Editing a nanobody against a Brix domain-containing protein

The target was a Brix domain-containing protein from Methanobrevibacter sp.

Target sequence: MLISTSRKPSQKTRKFCKNLAHATGSNSVNRGKMNMRELLLKALEVDEFNLAIVNEIKGNPSRISFYSNKGELLLSILIGASEESEKMNIAPSQLKIVSEVSELDVLHKILDMDLVYKAEENYILISKSDDSVAKINFINKFGEKINFQINVKKILEVSND

Starting nanobody, numbered sequentially rather than by an antibody scheme: EVQLAESGGGLVEPGGSLRLSCAASGRNIFIPGMGWGRQAPGKQRELVATITYFGDTEYVDSVKGRFTISRDNAKNTVYLQMNSLKPEDTAVYYCNAKYFDDDDLYLDSWGQGTQVTVSS

A model of the two together, with the target as the first chain:
């Protein structure tokens, strides 16, 4: 997956994109002066199947929209994220997804990861929350939750298959 | 916001042909997806054919081999060549555009439609 941002991103948003890229085995690219057509062409040029765009509200990463490399919207979510810069100890090529929130199951296709009933280590946990749609946590190859969490506040759009 | 102008509908005999056109206009728009949907009387609108900015096409099975979608990216115009028309192709045909505006907002718009009638 190729990850970029809205124009003129804050340092928080840049750091969020780097952490997301590192945790998922994706590539982050600076937005620069590129428009959406140029970003899609960039994704095709580097053989990435999907493009993720992180938008901000008041300098905070607040929305992720996932597109195919042909420009089709696959998923759009409102988020809140907590982040600390630490060694993740994730093997991204072996990540699995455990999901309690069926509306977000499409992420297994977007991230090219197996959706499994349970896992002990090296997985993404999408769990229910009382005050939001979901929480996304990362469990490292030692079975430890890392200090990088995405709070899914709202699902704005899901592509039909 | 994009404006969609459809043309080329009409009355044709079974086995005949029609060519639909739709020009998209708007300020600083990029249109990754264009297509055609149709709505027969008393039925829901169905997507018929789609084409990406990069030329990838998809069709519903009922029109495959008879309909050909194409686009001119310089004119933001999509075309539907309809051959071997059948009475069941009778519908209002709507242009569709999936596009990014000046603010990178992803939008999905439909035109007003053009009537296609296949009747002897």
């Amino acid at each position: 997956m190729l990850i970029s941002t809205s124009r003129k991103p804050s340092q928080k948003t840049r750091k969020f994109c780097k952490n997301l890229a590192h945790a998922t085995g994706s590539n982050s690219v600076n937005r620069g002066k590129m428009n959406m057509r140029e970003l899609l062409l960039k994704a095709l040029e580097v053989d990435e199947f999907n493009l993720a765009i992180v938008n901000e509200i008041k300098g905070n990463p607040s929305r992720i929209s996932f597109y195919s490399n042909k420009g089709e919207l696959l998923l759009s979510i409102l988020i809140g994220a907590s982040e600390e810069s630490e060694k993740m100890n994730i093997a991204p090529s072996q990540l699995k997804i455990v999901s309690e929130v069926s509306e977000l199951d499409v992420l297994h296709k977007i991230l090219d990861m197996d959706l499994v009933y349970k896992a002990e280590e090296n997985y993404i946990l999408i769990s229910k929350s009382d005050d939001s749609v979901a929480k996304i946590n990362f469990i490292n190859k030692f079975g430890e939750k890392i200090n990088f969490q995405i709070n899914v506040k709202k699902i704005l759009e899901v592509s039909n298959d | 916001e994009v404006q969609l102008a459809e043309s080329g509908g009409g009355l044709v005999e079974p086995g005949g042909s029609l060519r639909l056109s739709c020009a998209a206009s708007g300020r600083n728009i990029f249109i990754p997806g264009m297509g055609w949907g149709r709505q027969a009387p008393g039925k829901q609108r169905e997507l018929v054919a789609t084409i990406t900015y990069f030329g990838d096409t998809e069709y519903v099975d009922s029109v495959k081999g008879r309909f050909t979608i194409s686009r001119d990216n310089a004119k933001n115009t999509v075309y539907l060549q309809m051959n071997s028309l059948k009475p069941e192709d009778t519908a209002v045909y709507y242009c569709n555009a999936k596009y990014f505006d000046d603010d990178d907002l992803y939008l999905d718009s439909w035109g007003q439609g053009t009537q296609v009638t296949v009747s002897s």

Every structure and outcome here was predicted by a model, so the effects are plausible but have not been measured.

The first mutant changed P to V at position 32, in the binder's CDR1 loop, and was computed to be favorable. Proline and valine both rested against the target's G71, so the contacts did not explain the gain, though removing proline's ring may have relaxed the loop. This mutant became the running best.

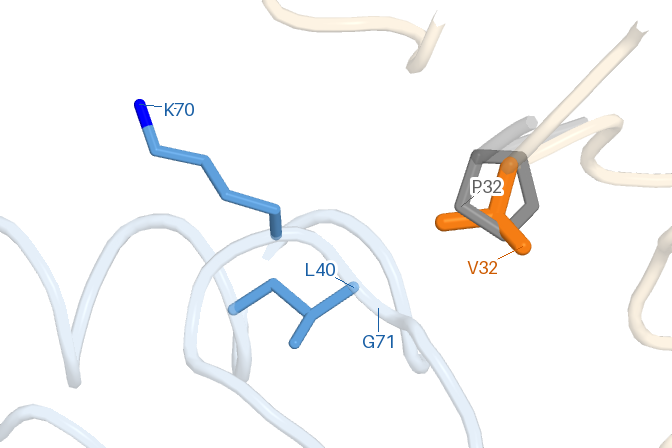
P to V at position 32, with the old side chain in gray, the new one in orange and target residues L40, K70 and G71 in blue. Throughout, dashed lines are the polar contacts of just the one model drawn; only those that persist from model to model count as bonds in the text.

Changing F to Y at position 30 along with D to M at position 56 was computed to be strongly unfavorable. In CDR1, F30 had lain against the target's helical residues M36, R37 and L40, while D56 in CDR2 had formed a salt bridge with target K70. The mutant could not be placed reliably on the target. Burying a hydroxyl, losing a charge or both could have been responsible.

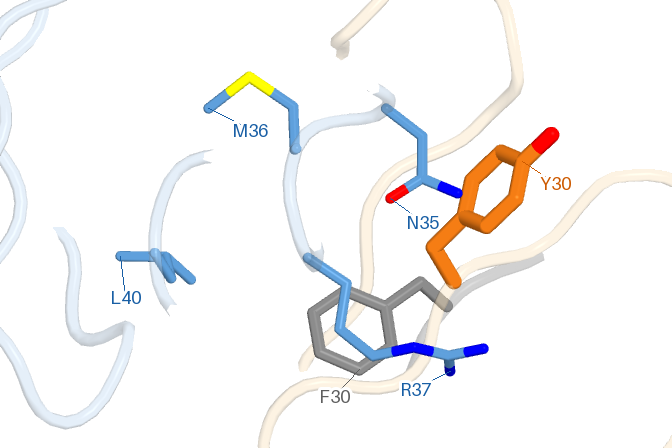
F to Y at position 30, with target residues N35, M36, R37 and L40.

In CDR3, L to D at position 105 was computed to be neutral and was not kept. Both side chains only grazed the target's R63. The binder's neighboring D104 gained a salt bridge to target R7, with no net benefit.

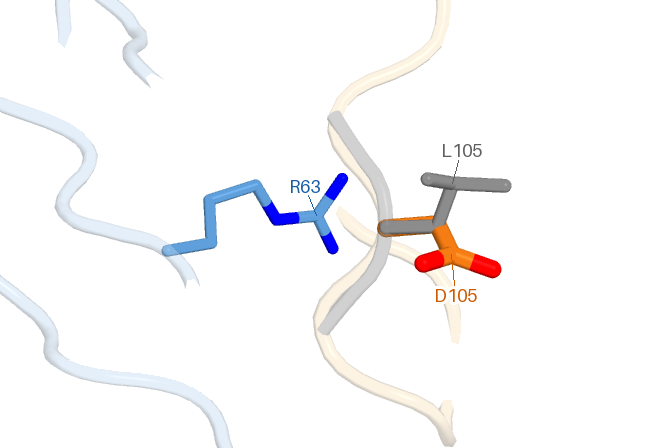
L to D at position 105, with target residue R63.

The next mutant combined Y to F at position 53 with Y to M at position 106, and the computed effect was highly unfavorable. Phenylalanine kept Y53's contact with target R37, and methionine kept Y106's contacts with target Y67 and L73. Unchanged partners left the drop unexplained, although a hydroxyl was gone from one site and an aromatic ring from the other.

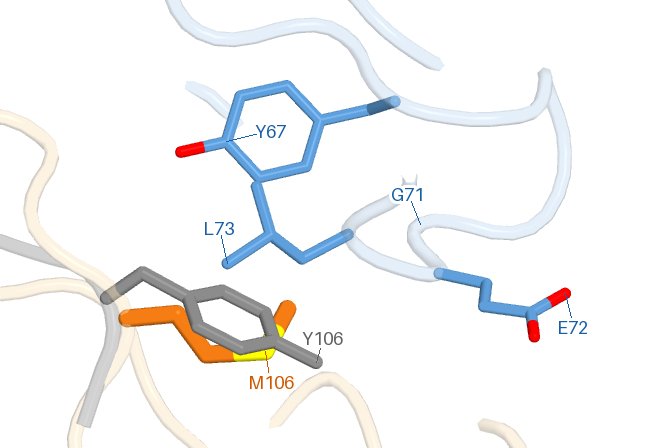
Y to M at position 106, with target residues Y67, G71, E72 and L73.

On its own, Y to L at position 106 was computed to be unfavorable. Leucine still met the target's Y67 but no longer reached L73, and a new hydrogen bond from the binder's D104 backbone to target Y67 did not compensate. A broad ring probably spanned this patch better than a short, branched chain.

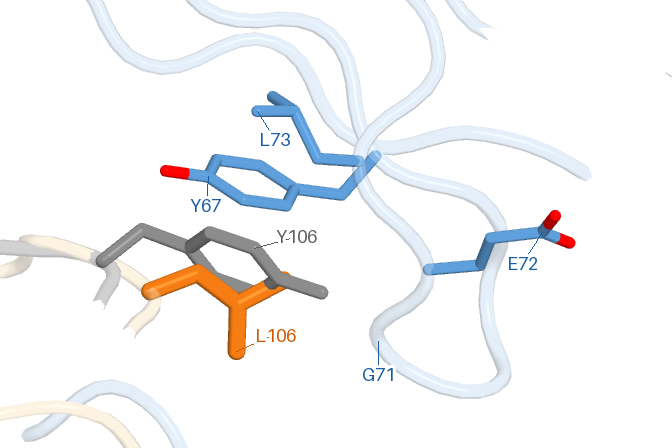
Y to L at position 106, with target residues Y67, G71, E72 and L73.

Together, F to I at position 100 and Y to H at position 106 were computed to be very unfavorable. The original CDR3 rings had flanked the target's Y67, with F100 also touching target M36 and Y106 touching target L73. No dependable arrangement of the complex emerged. Smaller side chains may have left this hydrophobic surface poorly covered, but neither edit could be blamed alone.

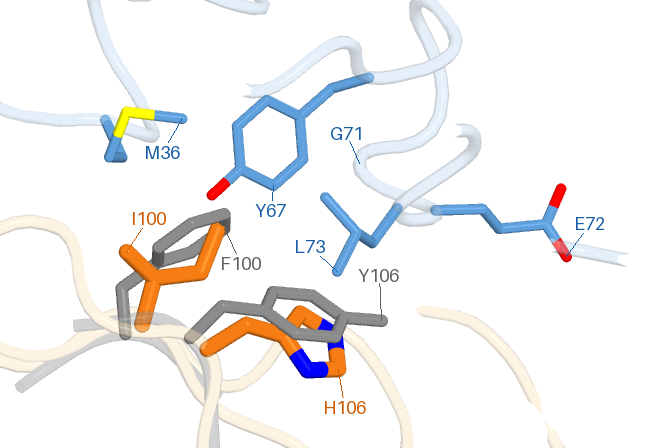
F to I at position 100 and Y to H at position 106, with target residues M36, Y67, G71, E72 and L73.

For F to G at position 30 with Y to F at position 53, the computed result was sharply unfavorable. Both original residues had leaned on the target's R37, and the mutant's placement was uncertain. Glycine removed the ring that had also covered target M36 and L40, a plausible cost, though the other edit may have contributed.

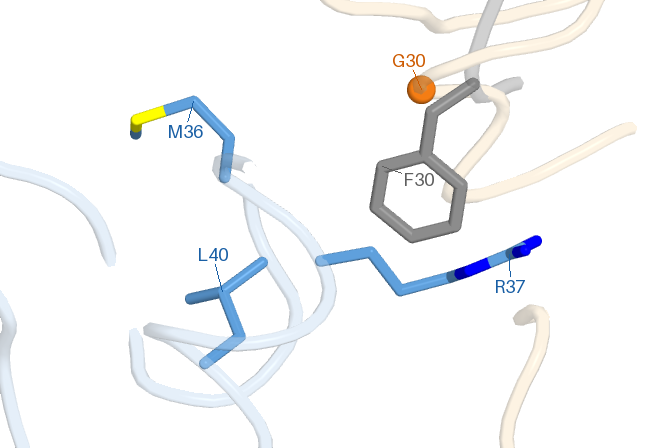
F to G at position 30, with target residues M36, R37 and L40.

A mutant carrying V to L at position 32 and Y to H at position 53 was computed to be strongly unfavorable. V32 had sat against target G71 and Y53 against target R37, but the model could not say where their replacements lay. Leucine may have crowded the target's loop, or histidine may have offered too little surface.

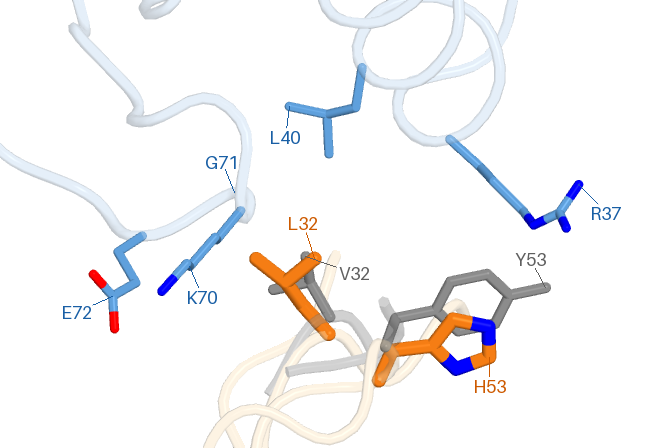
V to L at position 32 and Y to H at position 53, with target residues R37, L40, K70, G71 and E72.

Changing D to T at position 56 was computed to be unfavorable. Threonine stayed against the target's K70 but, being uncharged, could not keep the salt bridge. The binder's F30 also lost touch with target L40. The charge pair seemed to supply something that contact alone did not.

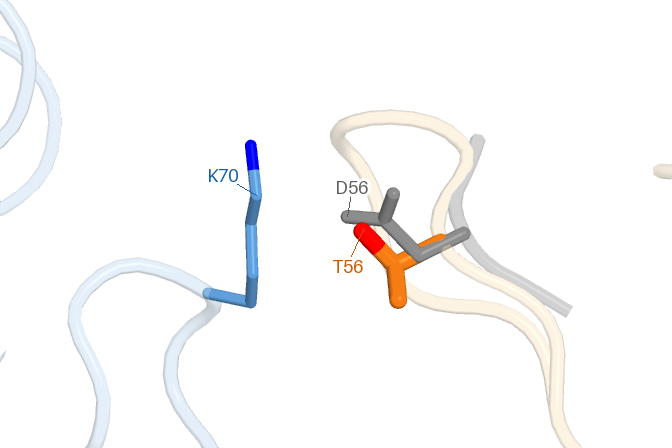
D to T at position 56, with target residue K70.

Pairing D to L at position 56 with D to G at position 104 had a very unfavorable computed effect. The aspartates had formed salt bridges with target K70 and R31, respectively, and D104 had also touched target M36. The mutant had no trustworthy docked structure, perhaps because both CDR2 and CDR3 had lost a charged anchor.

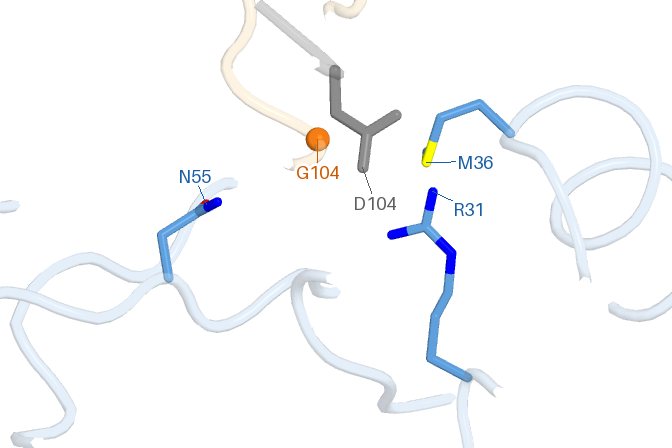
D to G at position 104, with target residues R31, M36 and N55.

In CDR2, T to D at position 52 was computed to be highly unfavorable. Threonine had rested against the target's K70, and aspartate formed a salt bridge with it instead, while the binder's D56 lost its packing against that lysine. The neighboring acids may have repelled each other or competed for K70, at a cost greater than the new bridge repaid.

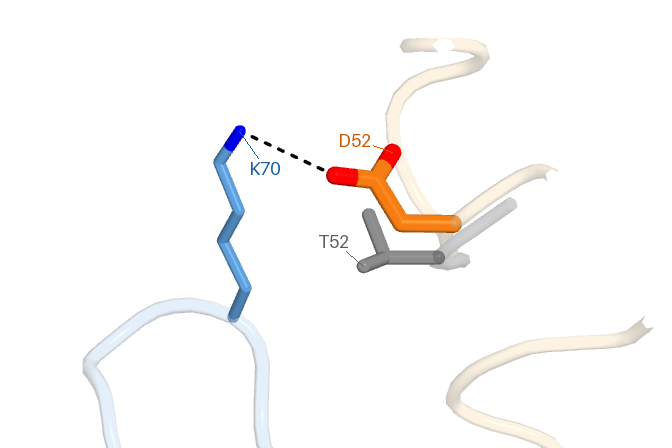
T to D at position 52, with target residue K70.

The next mutant combined F to L at position 54 with Y to W at position 106 and was computed to be favorable. F54 had touched target L40, L41, L44 and K70, whereas leucine kept only L44. Tryptophan retained tyrosine's contacts with target Y67 and L73 and added a hydrogen bond to the target's G71 backbone, which its ring NH is well suited to donate.

Elsewhere, the binder's Y53 settled against target L40 and K70 and hydrogen bonded to the backbone of target N69, while the binder's D56 stopped packing against K70 but kept its salt bridge. Leucine may have made room for Y53, and tryptophan may have fitted better, but their contributions could not be separated. Both edits joined V32 in the running best.

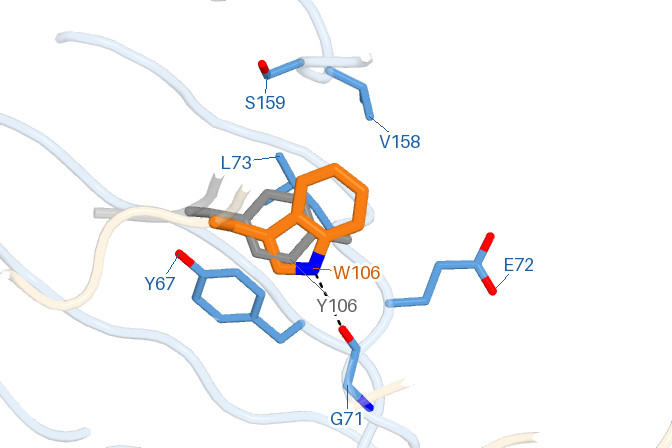
Y to W at position 106, with target residues Y67, G71, E72, L73, V158 and S159.

Against that design, T to S at position 52 with D to G at position 104 was computed to be sharply unfavorable. Serine lost threonine's hold on target K70. Glycine gave up the salt bridge to target R31 and the contact with M36, making a backbone hydrogen bond to target Y67 instead. The binder's F100 newly reached target L40 and G71, and its D102 paired with target R7, but these gains apparently fell short of the losses.

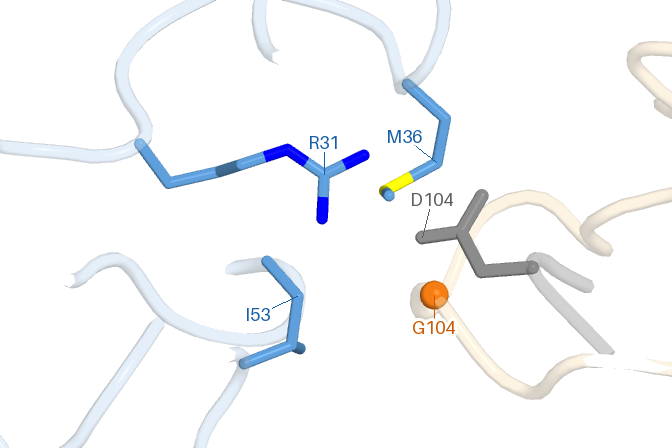
D to G at position 104, with target residues R31, M36 and I53.

With L to Q at position 54 and S to H at position 109, the computed outcome was unfavorable. Glutamine still touched the target's L44, and position 109 made no lasting contact before or after. The binder's D56 regained packing against target K70, and its K98 met target E72. The contacts did not account for the decline, though a polar amide may have been a poor neighbor for L44.

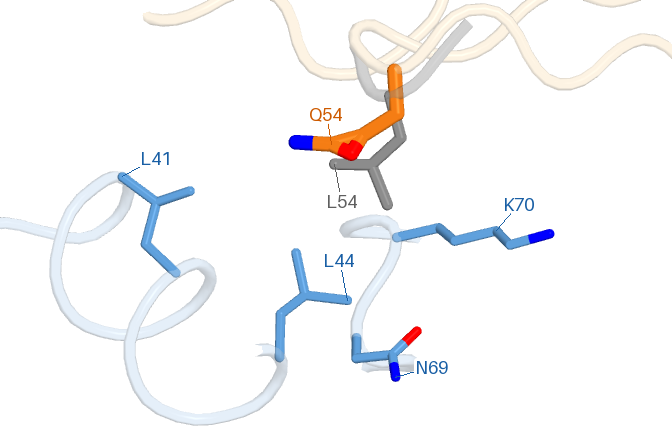
L to Q at position 54, with target residues L41, L44, N69 and K70.

Changing D to Y at position 104 was computed to be strongly unfavorable. Aspartate had paired with the target's R31 and lain against M36, while the tyrosine mutant found no reliable placement. Lost charge, added bulk or both probably mattered.

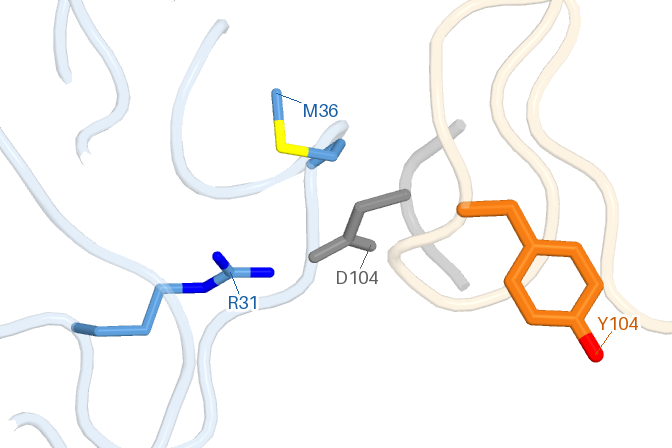
D to Y at position 104, with target residues R31 and M36.

The best design overall carried P to V at position 32, F to L at position 54 and Y to W at position 106. It was computed to be far more favorable than the start, with a confidently predicted interface.

Final sequence: EVQLAESGGGLVEPGGSLRLSCAASGRNIFIVGMGWGRQAPGKQRELVATITYLGDTEYVDSVKGRFTISRDNAKNTVYLQMNSLKPEDTAVYYCNAKYFDDDDLWLDSWGQGTQVTVSS

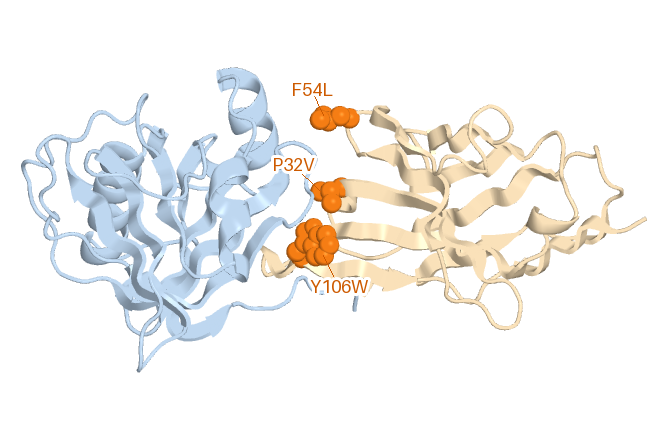
The whole final complex, with the target in pale blue, the binder in pale orange and the side chains that differ from the start as orange spheres.

Against this target, the predictions favored aromatic rings on the hydrophobic surfaces: binder F30 against target M36, R37 and L40, binder F100 against M36 and Y67, and a large ring at position 106 across Y67 and L73. The preferred combination paired tryptophan there with leucine at 54, beside target L44. Valine did better than proline at 32, and every mutant that replaced the binder's Y53 fared much worse, although that position, like 30 and 100, was never edited alone.

The predictions also favored aspartates at binder positions 56 and 104, facing target K70 and R31, with an uncharged threonine at 52. They argued against removing those acids, adding another at 52, or shrinking the ring at 106, even when new contacts appeared in exchange.